The target was ribosomal protein S18-alanine N-acetyltransferase from Cyanophyceae.

Target sequence: MGYLSCQPPSHNDIAALVALDQRTLGGLWSAEGYGRELDSPNSCLLMLVHSPQGSQTGAANLSTASMASPQLSMTPTPLDSVDPDALFDSSSPEMPTLMGLGCYWAILDEAHITVLAIDPRYQRRGLGQWLLVNLLEDACDRALTRATLEVRPSNSRALALYESFGFDTLGRRRRYYSNGEDALILWQNSLKTAEYRDQLHQRRTLASSRLHRQGWQISNEKKIG

Starting binder sequence: MLEKVKGMSPSEIAQFAVEEIKKHAGDEDAIEEDMQEILEYLKKSEPENGQVYWIVRRYWRRR

Co-folded model of the target and the binder:
């Protein structure tokens, strides 16, 4: 019983973005980093927000639990995600909640996806797919030719997601991550084709339908800047 | 070239460096020292610029 939106953040959202980054990515970007990306015309930065009391506007008045205080646990458990039984509860959180963030950089004619993170409490619900379709539609709207990203080979869920969007593995970088893990380099080269644009539209429909069946309502979010 | 980069955001650095590589296609010696300085700066600015380092390095090696 609430609205999901996918929208650009404002500077007032930076603390929530940093907190989510720390929980999901281990502190990839600082507050200054996010502030600079918000101001960059070459960046597409999107956040997923749950608004329990019907905020339909793109300018969310975001106040999240992640802004109040980090939880005392520094390592979130896999079972901290929202319980399916909590979805039967007619009461919703009182405050808007940041559930995910995504970013790409437009470099020449390529979209380099640099961040795609969903809060562990909301994983396995199709939010990653919904966020990714919004990033890729924005890249198509900017007339970019291809998208690319790096992913851990051990992240089988992310690999399955990207493969379902037509990304192919083109290479591997040894010891790319600080812990010595390799990275796979994935590419989707067809962003300018009408066929791929139709695939993205179908992906949006599927993602929206899945979320709606779970009891979420999708706010009007197609106005991505 | 490095002085310009130090004032930029990660996405701006990536765009600038890759545009410079493209402008000097076939004349890479003209910017080789500058690019080495930029890549060293990016590598030392982790984690904030780690992704930028990889992106710029990929374009530089493909030249």
């Amino acid at each position: 019983m609430g609205y999901l939106s996918c929208q650009p953040p404002s500077h007032n959202d930076i603390a929530a973005l940093v907190a989510l980054d720390q929980r999901t990515l281990g502190g990839l970007w600082s507050a200054e980093g996010y502030g600079r990306e918000l101001d960059s015309p070459n960046s597409c930065l999107l956040m997923l927000v749950h608004s329990p009391q019907g905020s339909q506007t793109g300018a969310a008045n975001l106040s999240t639990a992640s802004m109040a205080s980090p939880q005392l646990s520094m390592t979130p458990t896999p079972l901290d995600s929202v319980d399916p039984d909590a979805l039967f509860d007619s009461s919703s959180p009182e405050m808007p909640t940041l559930m995910g963030l995504g970013c790409y950089w437009a470099i020449l004619d390529e979209a380099h996806i640099t961040v795609l993170a969903i809060d562990p409490r909301y994983q396995r619900r199709g939010l990653g797919q919904w966020l990714l379709v919004n990033l890729l539609e924005d890249a198509c709207d900017r007339a970019l030719t291809r998208a690319t990203l790096e992913v851990r080979p051990s992240n089988s869920r992310a690999l399955a997601l990207y493969e379902s969007f037509g990304f192919d593995t083109l290479g591997r970088r040894r010891r790319y991550y600080s812990n010595g893990e390799d990275a796979l380099i994935l590419w989707q080269n067809s962003l300018k084709t009408a066929e791929y644009r139709d695939q993205l539209h179908q992906r949006r429909t599927l993602a929206s339908s899945r979320l709606h069946r779970q009891g979420w309502q999708i706010s009007n979010e197609k106005k991505i800047g | 070239m490095l002085e310009k980069v130090k004032g930029m955001s990660p996405s701006e650095i990536a765009q600038f460096a890759v545009e410079e590589i493209k402008k000097h296609a076939g004349d890479e010696d003209a910017i080789e020292e500058d690019m080495q300085e930029i890549l060293e700066y990016l590598k030392k600015s982790e984690p904030e610029n780690g992704q930028v380092y990889w992106i710029v390095r990929r374009y530089w090696r493909r030249r």

All structures and binding outcomes here were predicted by computation, and none has been measured.

## E19K

The first variant carried E19K in binder helix 1, and computed binding held level. E19 had only grazed target L108, and K19 found no lasting partner, which suggested that charge mattered little at this peripheral site. The starting design remained the incumbent.

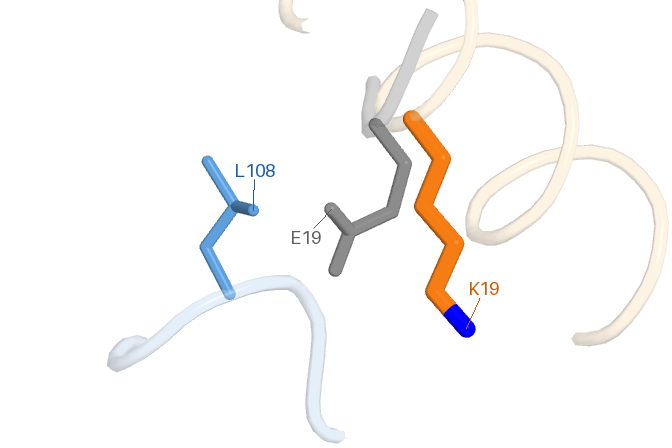
E19K beside target L108, with the old side chain gray, the new one orange and target residues blue. Only one of the repeated predictions is pictured each time, with dashes for its possible hydrogen bonds; only those that persist from model to model count as bonds in the text.

## A14D

With A14D, also in helix 1, computed binding went down sharply. Binder A14 had rested against target I107, whereas the aspartate variant could not be placed reliably on the target. There were no new contacts to interpret, but burying a charge against a hydrophobic side chain is generally costly. The change was dropped.

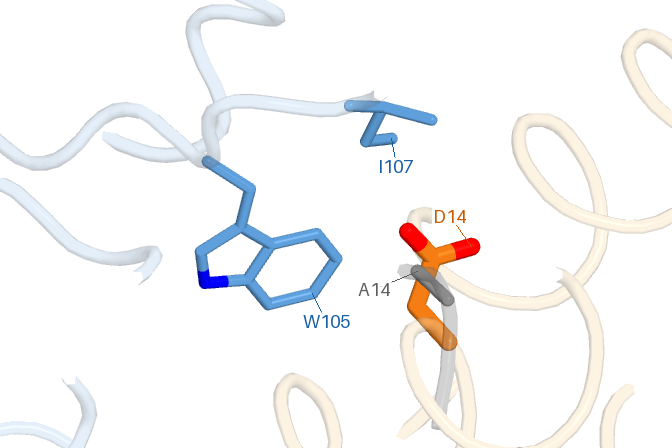
A14D with target W105 and I107.

## W54R

W54R, in helix 3, sent computed binding up. The binder's tryptophan had lain against target R173 and Y176, while the arginine lay against Y176 and Y177. Its long, flexible chain and flat guanidinium group may have suited the tyrosine rings better.

Elsewhere, binder S11 gained hydrogen bonds to target N42 and binder A14 reached target W105, although binder I55 lost touch with target I107. Some of the benefit may therefore have come from a shift in how the binder sat. This variant became the incumbent.

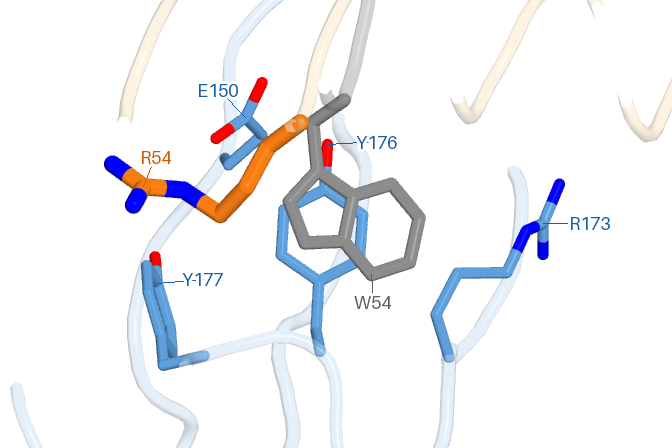
W54R with target E150, R173, Y176 and Y177.

## E46Q

Computed binding barely moved with E46Q, in the loop before helix 3. Neither side chain held on to the target, so removing the charge probably had little to act on. Binder S9 gained a hydrogen bond to target E37, and binder E48 lost one to target S30. The incumbent stayed.

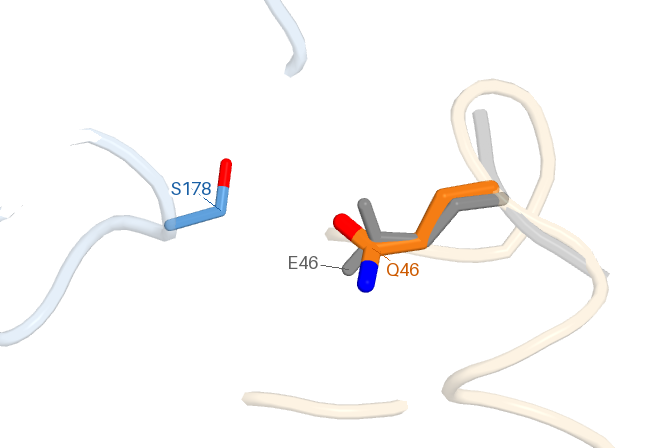
E46Q near target S178.

## A14F

A14F brought computed binding down. The binder's phenylalanine kept the alanine's contacts with target W105 and I107 and also reached H112. However, binder S11 lost its hydrogen bonds to target N42, and binder Q51 left target L28. The ring may have been too bulky for the site, displacing its neighbours even as it added contact of its own. A14 was retained.

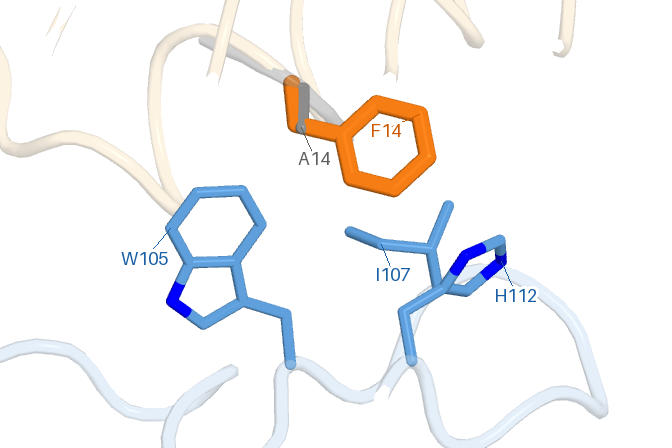
A14F with target W105, I107 and H112.

## P47V

The P47V variant, altered at the start of helix 3, matched the incumbent in computed binding. The binder's proline had only brushed target G27 and L28, and valine made no persistent contact, so little direct packing was at stake. Next door, binder E48 gave up a hydrogen bond to target S30 and gained contact with W29. The change was not kept.

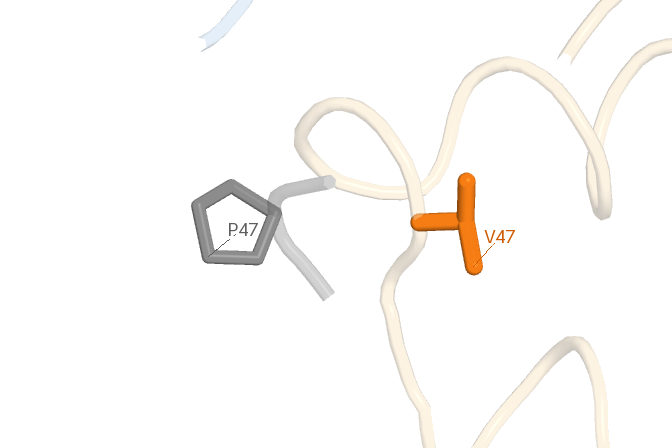
P47V, with the old binder laid onto the new pose and no target residue close enough to draw.

## S11Y

Computed binding went down when S11Y was introduced into helix 1. Binder S11 had hydrogen-bonded through its backbone to target E37 and N42 and through its side chain to S40 and N42, while also touching W105. Tyrosine lay against N42 and W105 and bonded to the backbone of A106 instead.

A hydroxyl at the end of a large ring apparently could not replace serine's close-range network. Binder A14 and Y59 also lost contact with target I107, and binder R58 lost its salt bridge to target E150. Serine stayed.

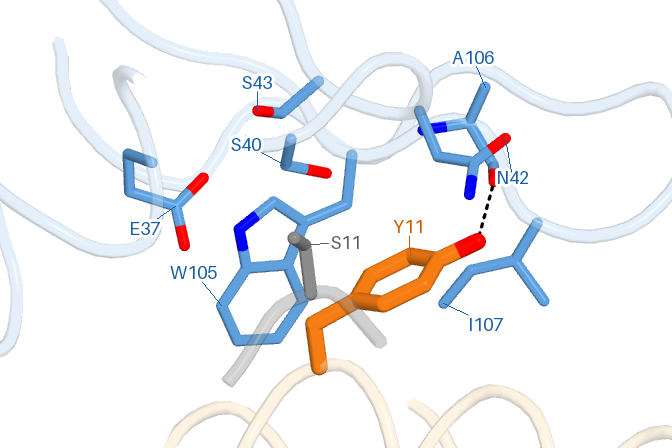
S11Y with target E37, S40, N42, S43, W105, A106 and I107.

## P10V

P10V, at the beginning of helix 1, took computed binding a long way down. The binder's proline had nestled against target E37 and W105. Valine still touched W105, and its backbone formed a hydrogen bond to E37, but binder S11 lost its bonds to target N42 and binder A14 came away from W105. The branched side chain may have fitted poorly and unsettled this end of the helix. The incumbent was unchanged.

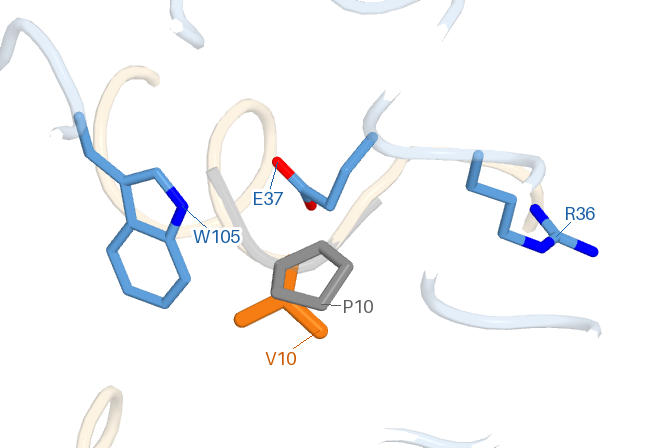
P10V with target R36, E37 and W105.

## I55A

For I55A, in helix 3, computed binding went down steeply. Binder I55 had filled space against target W105 and H112, and the alanine variant gave no dependable bound arrangement. A plausible reading was that a methyl group left too much of this central patch uncovered. I55 was kept.

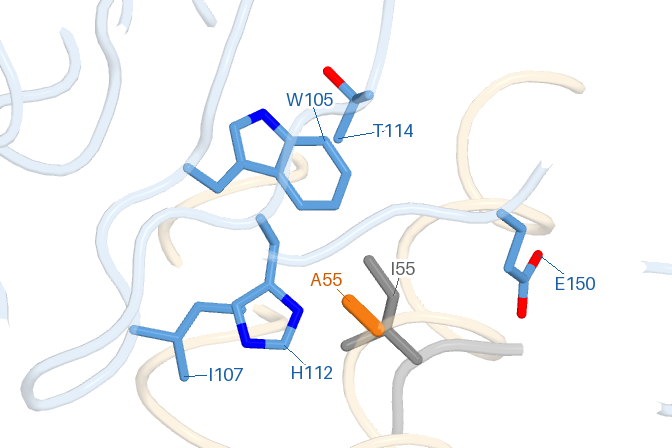
I55A with target W105, I107, H112, T114 and E150.

## Q15T

Q15T, in helix 1, left computed binding essentially where it was. The binder's glutamine had hydrogen-bonded to the backbone of target L108. The shorter threonine touched N42 and bonded to both N42 and the backbone of A106, while binder S11 lost its own bonds to N42. One set of polar contacts seemed to have been traded for another of similar worth, and the incumbent stood.

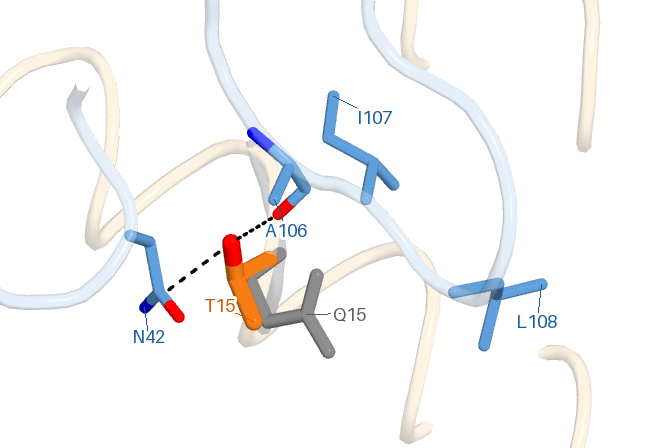
Q15T with target N42, A106, I107 and L108.

## S9A

Computed binding went up with S9A, in the loop leading into helix 1. Binder S9 had touched target R36 and hydrogen-bonded to S40. Alanine gave up that bond and sat against both R36 and E37.

The backbone of binder G7 also gained a hydrogen bond to target R36, and binder E48 reached target W29. A snug fit against the target helix may have been worth more than the hydroxyl, even though binder E46 now lay near the like charge of target E32. This variant, carrying both W54R and S9A, became the incumbent.

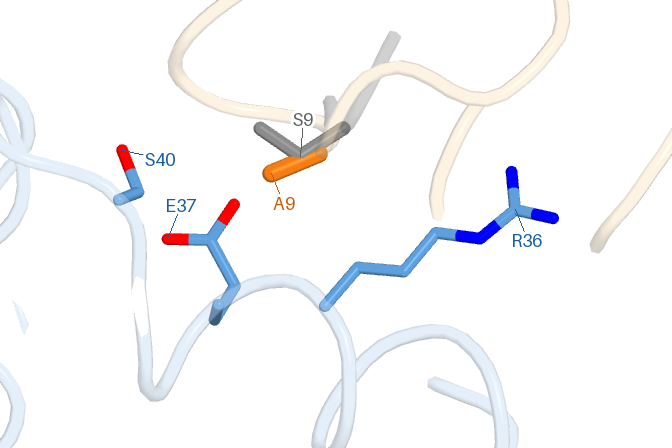
S9A with target R36, E37 and S40.

## V18A

V18A, in helix 1, made no real difference to computed binding. Binder V18 had covered target I107 and L108, whereas alanine reached only L108. Neighbours may have compensated: binder E19 settled against L108, and binder Q15 hydrogen-bonded to its backbone. The change was not carried forward.

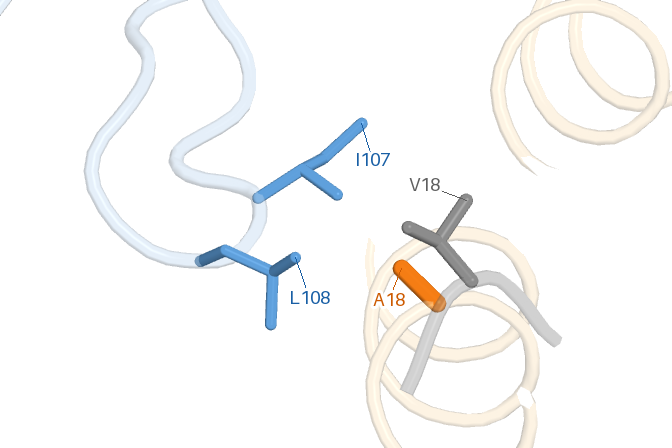
V18A with target I107 and L108.

## R54W

R54W restored the original helix 3 residue with A9 now present, and computed binding went down. Binder R54 had touched target Y176, while tryptophan touched E150, R173 and Y176 and hydrogen-bonded to E150. The richer contacts did not explain the decline, but the result agreed with the earlier preference for arginine. Its positive charge may have suited the vicinity of acidic E150. R54 stayed.

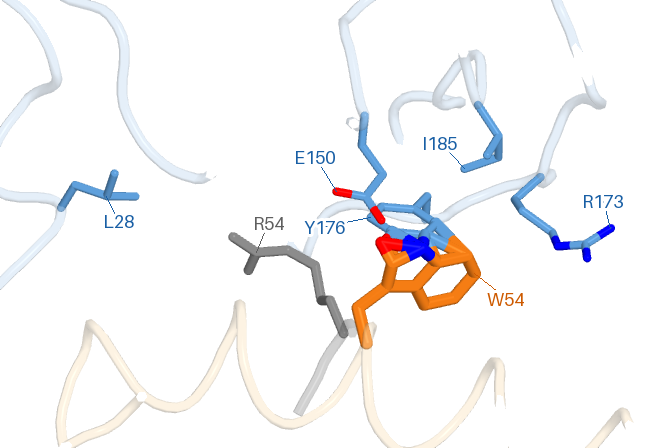
R54W with target L28, E150, R173, Y176 and I185.

## P47L

Down went computed binding with P47L. The binder's proline had skimmed target G27, L28 and S30, and leucine had no stable partner. At the other helix, binder A9 and P10 both lost contact with target E37. Since valine had been tolerated in the previous incumbent, loss of proline alone seemed an unlikely cause. Leucine may have shifted the binder, though its own contacts left the reason unclear. The change was dropped.

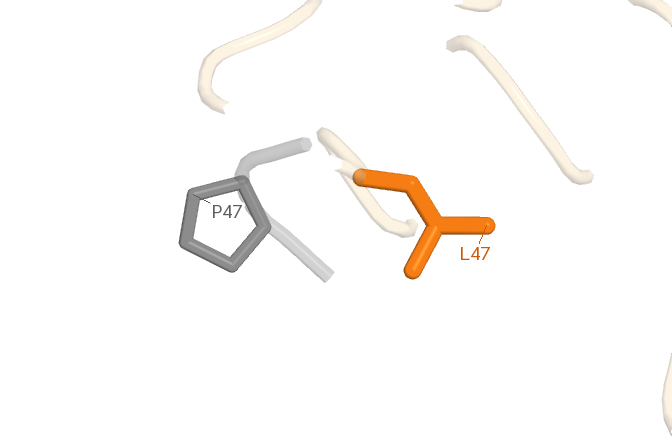
P47L, with the old binder overlaid on the new pose and no target residue near enough to show.

## N49F

With N49F, in helix 3, computed binding stayed about the same. Neither asparagine nor phenylalanine engaged the target consistently, and the only addition was a contact between binder P47 and target S30. The ring apparently had no target surface to bury itself against, and the incumbent was retained.

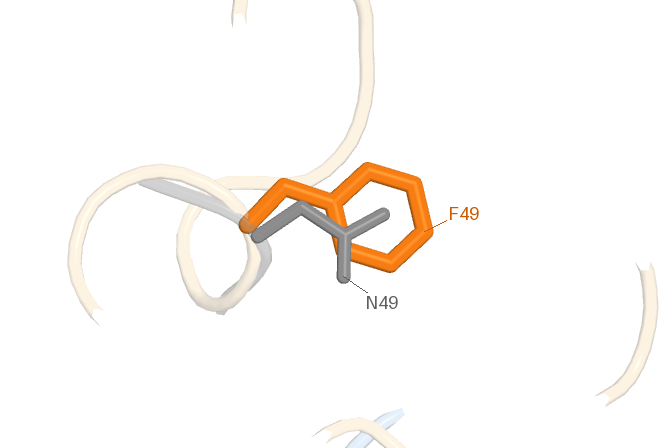
N49F, with no target residue close enough to draw.

## P10G

P10G moved computed binding neither up nor down to any clear degree. Glycine lost the proline's packing against target E37 and W105 but made a backbone hydrogen bond to E37. Binder R54 also gained a salt bridge to target E150.

Valine had made the same kind of backbone bond and fared far worse, albeit before S9A. That contrast pointed to valine's shape as the likelier problem, rather than a strict need for proline. P10 stayed in the incumbent.

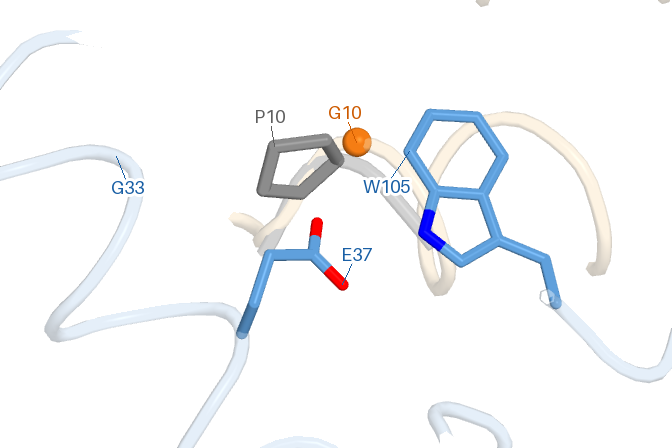
P10G with target G33, E37 and W105.

## Q51S

Computed binding was little altered by Q51S, in helix 3. Binder Q51 had hydrogen-bonded to target W29 and the backbone of T114, and had also lain against T114. Serine preserved the W29 bond and touched W105, while binder I55 regained target I107. These contacts may have offset the loss of T114. The change was not adopted.

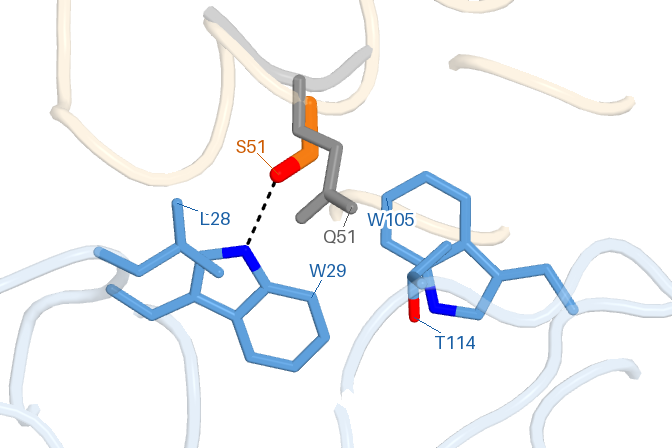
Q51S with target L28, W29, W105 and T114.

## The overall best design

The best design combined W54R and S9A, and its computed binding was far above that of the start, with a confidently predicted interface.

Final binder sequence: MLEKVKGMAPSEIAQFAVEEIKKHAGDEDAIEEDMQEILEYLKKSEPENGQVYRIVRRYWRRR

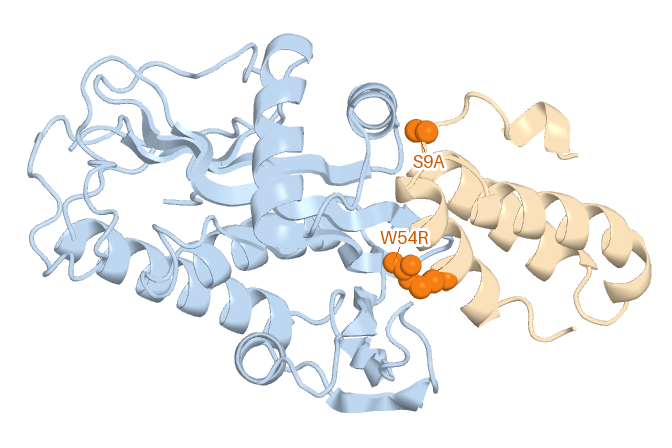
The whole final complex, with the target pale blue, the binder pale orange and side chains that differ from the start as orange spheres.

## What the predictions favor

The predictions favored close, size-matched packing over target W105, I107 and H112. Binder position 55 wanted a substantial hydrophobic side chain such as isoleucine, and position 14 a small, uncharged one such as alanine. At the start of helix 1, they favored alanine at 9 against target R36 and E37, proline or glycine at 10, and serine at 11 for hydrogen bonds to target E37, S40 and N42.

On helix 3, arginine was preferred to tryptophan at 54, beside target Y176. Binder R58 paired with target E150, Y59 bonded to target E110 and H112, and E48 engaged the target's L28 to G33 stretch, although none of these three was varied. Binder positions 15 and 51 accepted shorter polar side chains, 18 tolerated alanine, and the changes at 19, 46 and 49 made little difference.

The changes to avoid were charge or bulk at 14, a large ring at 11, valine at 10, shrinking 55 to alanine, and leucine at 47. Extra contacts from a larger residue were no guarantee of better predicted binding, especially when the hydrogen bonds around binder S11 were lost.